# Mutations in a nanobody designed against a putative resolvase

Target, a putative resolvase: MGIILGYARTSTSKQDIDNQIIALKEAGVLPENIFYDEGVSGLTLAKNRKAFKKVYEMIQNGEVDRLYVFELSRIGRSSAETLQLFIDIELKGVQIISLSPNEAWTKLVDENMKGIRNIFVSMFAWFADIEKKSLSERTKLGQERARKEGKKIGRPESEPDKKEYNKLKATGLKPAQIARVMQIPPSTLYKWVDRWEEEERIKRNQEL

Starting nanobody binder, numbered sequentially along the chain: EVQLVESGGGLVQAGGSLRLSCVASGITIEDHQMAWYRQPPGNERDWVATILGSILYPADSVKGRFTVSRDNAKNTLYLQMNSLEPEDTATYYCWDRRDRIWGQGTLVTVSS

All structures and effects on binding described here are computed, not measured.

## 1. Y57H + W95S + R97I

The binder's Y57 (CDR2) rests against target L91 and A125. In CDR3, W95 and R97 lie against target G93, and R97 binds target E90 through a salt bridge and a backbone hydrogen bond. The mutant underperforms badly in silico. It has no reliable pose, perhaps because aromatic surface and a charge pair are removed together.

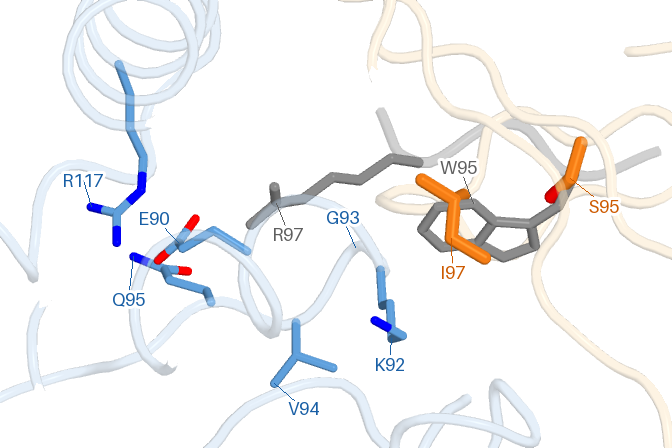
R97I and W95S near target E90, G93 and R117, with old side chains gray, new ones orange and target residues blue. In every panel, a dashed line is a polar contact in that particular model; the text counts only contacts that most of the models share.

## 2. H32R + L52I

H32 (CDR1) has no stable contact, while L52 (CDR2) meets helical target residues N118, V121 and S122. Predicted binding is stronger, and this mutant becomes the parent sequence. I52 retains target N118 and V121, and R32 grazes N118. The binder's Q33 loses its hydrogen bond to target L91, but R98 reaches target E111 and R100 bonds to the backbone of target D65 and G93. These indirect changes may explain the gain.

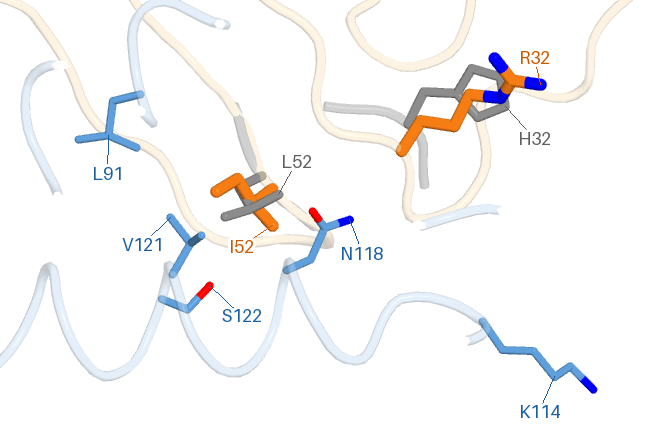
L52I and H32R near target N118, V121 and S122.

## 3. I52Y + Y57S

I52 sits against target N118 and V121, while Y57 touches target L91 and hydrogen-bonds to S122. The result is a large predicted loss, with no dependable placement. Tyrosine may crowd the helix, or serine may be too small to cover the target leucine.

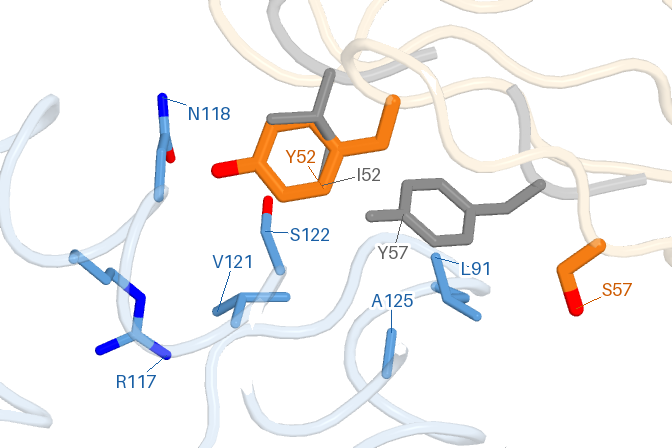
I52Y and Y57S near target L91, V121 and S122.

## 4. I52V + S54E

Shortening I52 alters the contact with target N118 and V121, whereas S54 (CDR2) has no lasting partner. This mutant outperforms the parent sequence in silico and replaces it. The pose shifts, V52 meets target I116, and E54 stays free. The binder's Q33 regains its bond to target L91 and R97 moves away from the like-charged target R117, although hydrogen bonds to target N118 and S122 are lost. The benefit may come from this reseating.

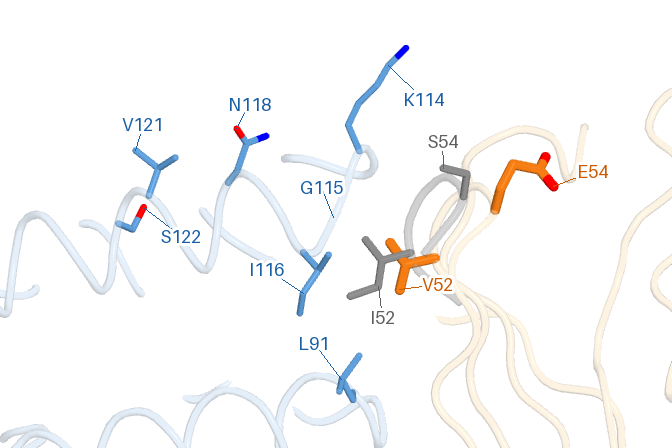
I52V and S54E near target I116, N118 and V121.

## 5. Y57I + R97Y

Y57 contacts target L91, and R97 now forms salt bridges with target E90 and D110. By the model, the mutant is much less likely to bind, and its position is unresolved. Isoleucine preserves hydrophobicity, but tyrosine cannot supply the positive charge that suits these carboxylates.

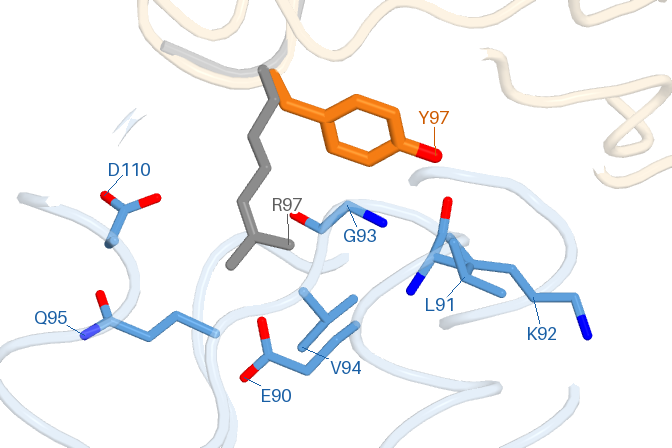
R97Y near target E90, G93 and D110, with the designs superposed.

## 6. D31F + R97D

D31 (CDR1) only brushes target M113, while R97 pairs with target E90 and D110. Predicted binding is far weaker, and no credible pose emerges. Aspartate probably turns attraction into repulsion, though the phenylalanine may also contribute.

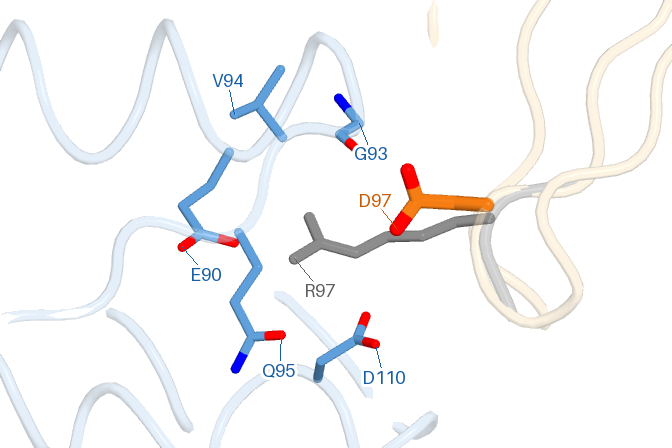
R97D near target E90 and D110, with the designs superposed.

## 7. T50S + R97M

T50 (CDR2) lies against target L91 and hydrogen-bonds to its backbone, and R97 engages target E90 and D110. The pair is predicted to be severely damaging, leaving the complex undefined. Serine keeps the hydroxyl but lacks a methyl group, and methionine offers length without charge, so either could be responsible.

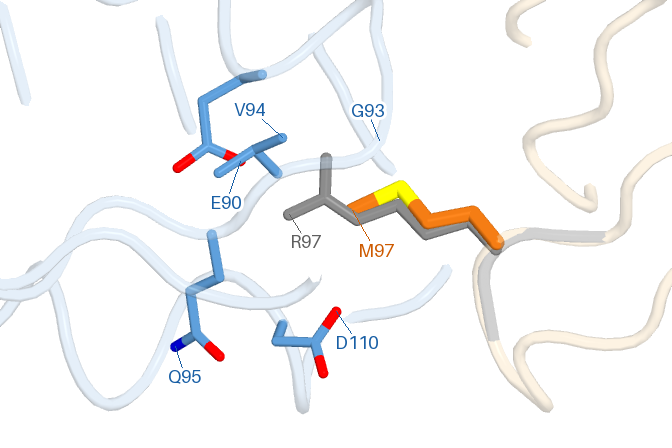
R97M near target E90, G93 and D110, with the designs superposed.

## 8. R97N + R98K

R97 holds target E90 and D110, while its CDR3 neighbour R98 has no persistent contact. The model gives a large loss. In a shifted pose, N97 only skims target G93 and K98 forms a salt bridge with target E111. The binder's V52 and W102 lose contact with target I116 and G62, respectively. The new charge pair apparently cannot replace the old ones.

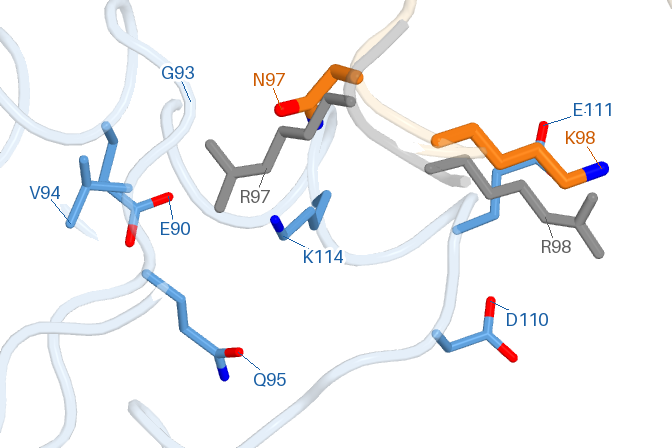
R97N and R98K near target E90, D110 and E111.

## 9. D31E + V52R + R98V

D31 lightly touches target M113, V52 rests on target I116, and R98 lacks a regular partner. The combination is predicted to be advantageous and becomes the parent sequence. R52 hydrogen-bonds to target N118 (side chain and backbone) and S122 while lying against V121. V98 meets target M113, and E31 has no stable contact. Arginine's long stem and polar tip seem to suit this mixed helical surface, and valine suits the methionine. Together they may outweigh R97's renewed proximity to target R117 and R100's lost bond to the target D65 backbone.

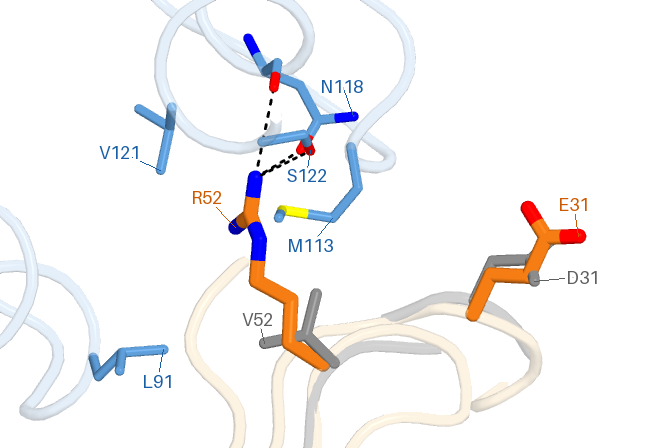
V52R and D31E near target M113, N118, V121 and S122, with the designs superposed.

## 10. Q33N + R52N

Q33 (CDR1) hydrogen-bonds to the backbone of target E90 and L91, and R52 to target N118 and S122. In silico, the mutant underperforms by a wide margin and cannot be placed with confidence. Both replacements remain polar but may be too short to reach these partners.

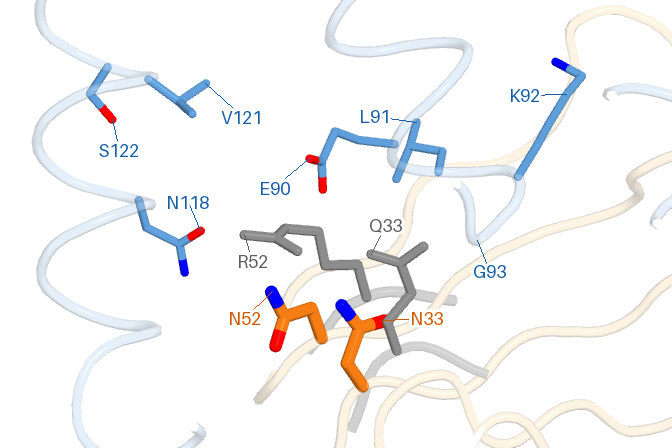
R52N and Q33N near target E90, L91, N118 and S122.

## 11. R52M + R97H

R52 bonds to target N118 and S122, and R97 to target E90. A steep predicted loss follows, without a settled pose. Methionine cannot reproduce arginine's hydrogen bonds, and histidine is shorter and mostly neutral, so both sites plausibly suffer.

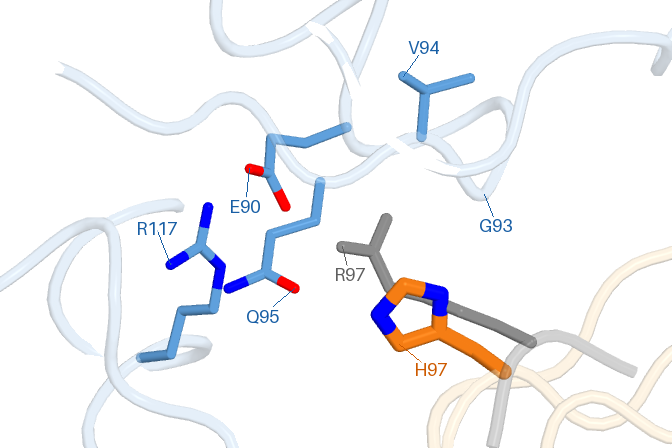
R97H near target E90, G93 and R117.

## 12. T50Q + R97H + R100S

T50 and R97 bond to target L91 and E90, respectively. R100 (CDR3) forms a salt bridge with target D65 and a hydrogen bond to the G93 backbone. The mutant is far less likely to bind, by the model, and its orientation is uncertain. Losing the basic partners of both target acids is a likely cause.

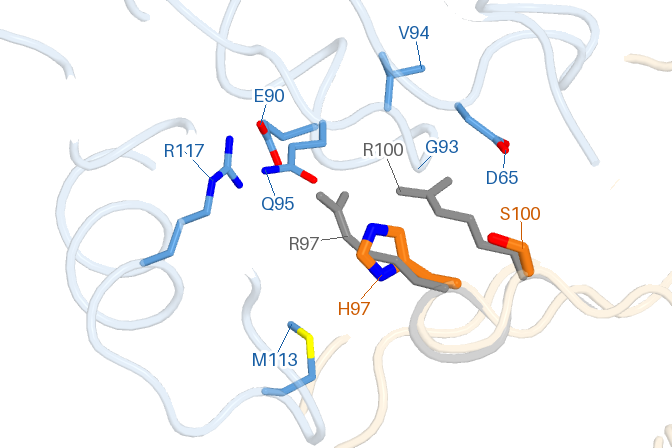
R97H and R100S near target D65, E90 and G93, with the designs superposed.

## 13. R97Y + R100K

These arginines pair with target E90 and D65, respectively. Predicted binding is much weaker, with no trustworthy pose. Lysine conserves the charge at position 100, but this does not rescue a mutant lacking R97.

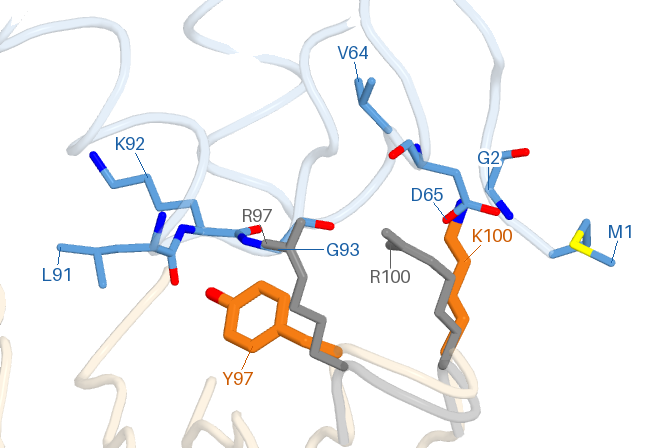
R97Y and R100K near target D65, L91 and G93, with the designs superposed.

## 14. R52H + Y57Q + R100I

R52 engages target N118, V121 and S122, Y57 covers target L91, and R100 pairs with target D65. The mutations are predicted to be highly damaging, and no clear binding mode remains. Reach, aromatic surface and charge are lost at once, so their effects cannot be separated.

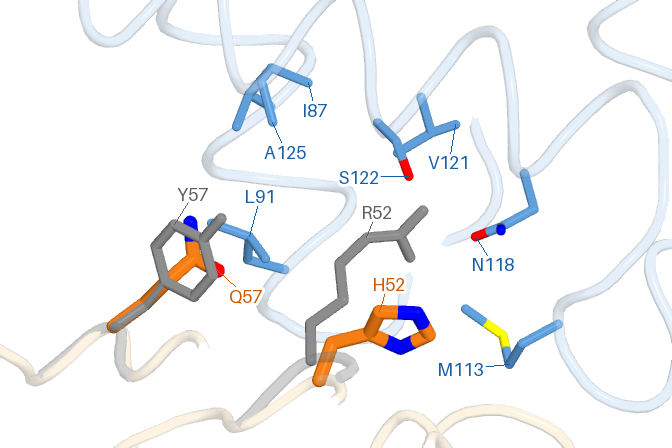
R52H and Y57Q near target L91, N118 and S122, with the designs superposed.

## 15. Y57F + R100K

Y57 leans on target L91, and R100 links target D65 and G93. Although both mutations are conservative, the predicted loss is large and the pose indeterminate. Lysine may be unable to bridge these residues as a guanidinium group does. The tyrosine hydroxyl could also matter, though the parent's contacts do not show why.

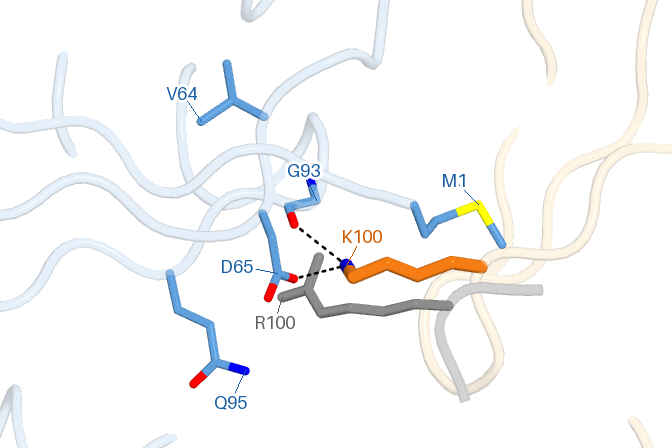
R100K near target D65 and G93.

## 16. Y57F + R97G + V98W

Y57, R97 and V98 contact target L91, E90 and M113, respectively. The mutant heavily underperforms in silico and yields no convincing complex. Glycine removes the salt bridge and may loosen CDR3, while tryptophan may be too bulky.

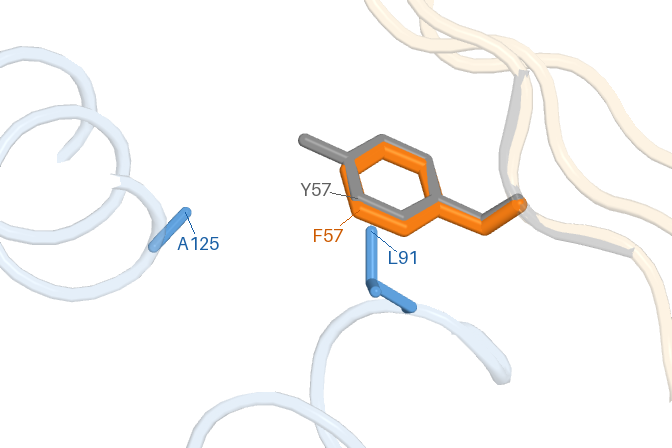
Y57F near target L91 and A125, with the designs superposed.

## 17. Y57R + R100K

Y57 shields target L91, while R100 bonds to target D65 and G93. Predicted binding falls sharply, again without a reliable pose. A charge beside the leucine may be unfavorable, but R100K, shared with mutant 15, could equally be responsible.

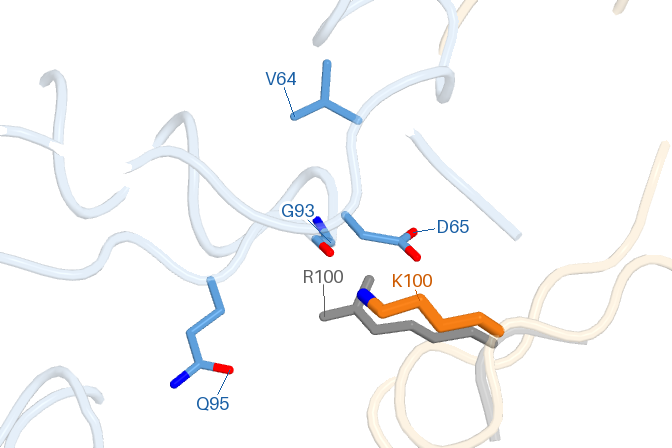
R100K near target D65 and G93, with the designs superposed.

## The final design and what the target favors

The best design is mutant 9, which carries D31E + H32R + L52R + S54E + R98V relative to the start. Its predicted binding is far stronger than the starting design's, and its interface is modelled with confidence.

Final sequence: EVQLVESGGGLVQAGGSLRLSCVASGITIEERQMAWYRQPPGNERDWVATIRGEILYPADSVKGRFTVSRDNAKNTLYLQMNSLEPEDTATYYCWDRVDRIWGQGTLVTVSS

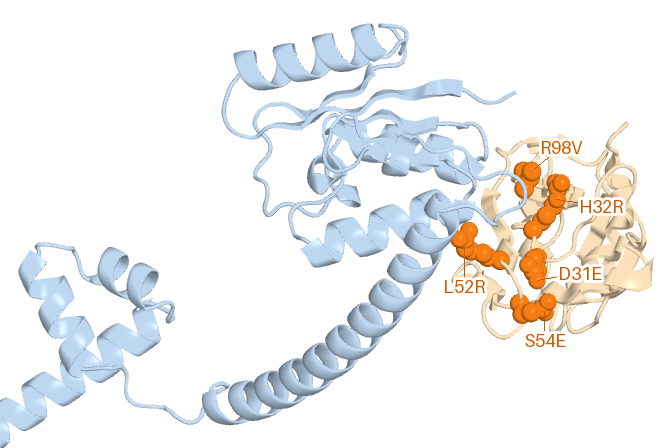
The final complex, with the target pale blue, the binder pale orange and the mutated side chains as orange spheres.

The predictions favor a binder that grips the target's E90–G93 helix end and loop. Polar Q33 and T50 bond to its backbone, aromatic Y57 and W95 cover target L91 and G93, and arginines at 97 and 100 pair with target E90 and D65. The unmutated framework residues Y37, E44–W47 and W102 hold target Q60–G62 and K92.

There is more freedom at the edge. Binder position 52 accepts aliphatic residues, but the best design uses arginine to reach target N118 and S122 across V121, with a small hydrophobic residue at 98 against target M113. Positions 31, 32 and 54 make no stable contact in the final model.

The predictions argue against replacing the binder's R97, R100 or Y57, even conservatively, and more tentatively against changing Q33, T50 or W95. Every such mutant shows a large predicted loss, although none isolates a single mutation.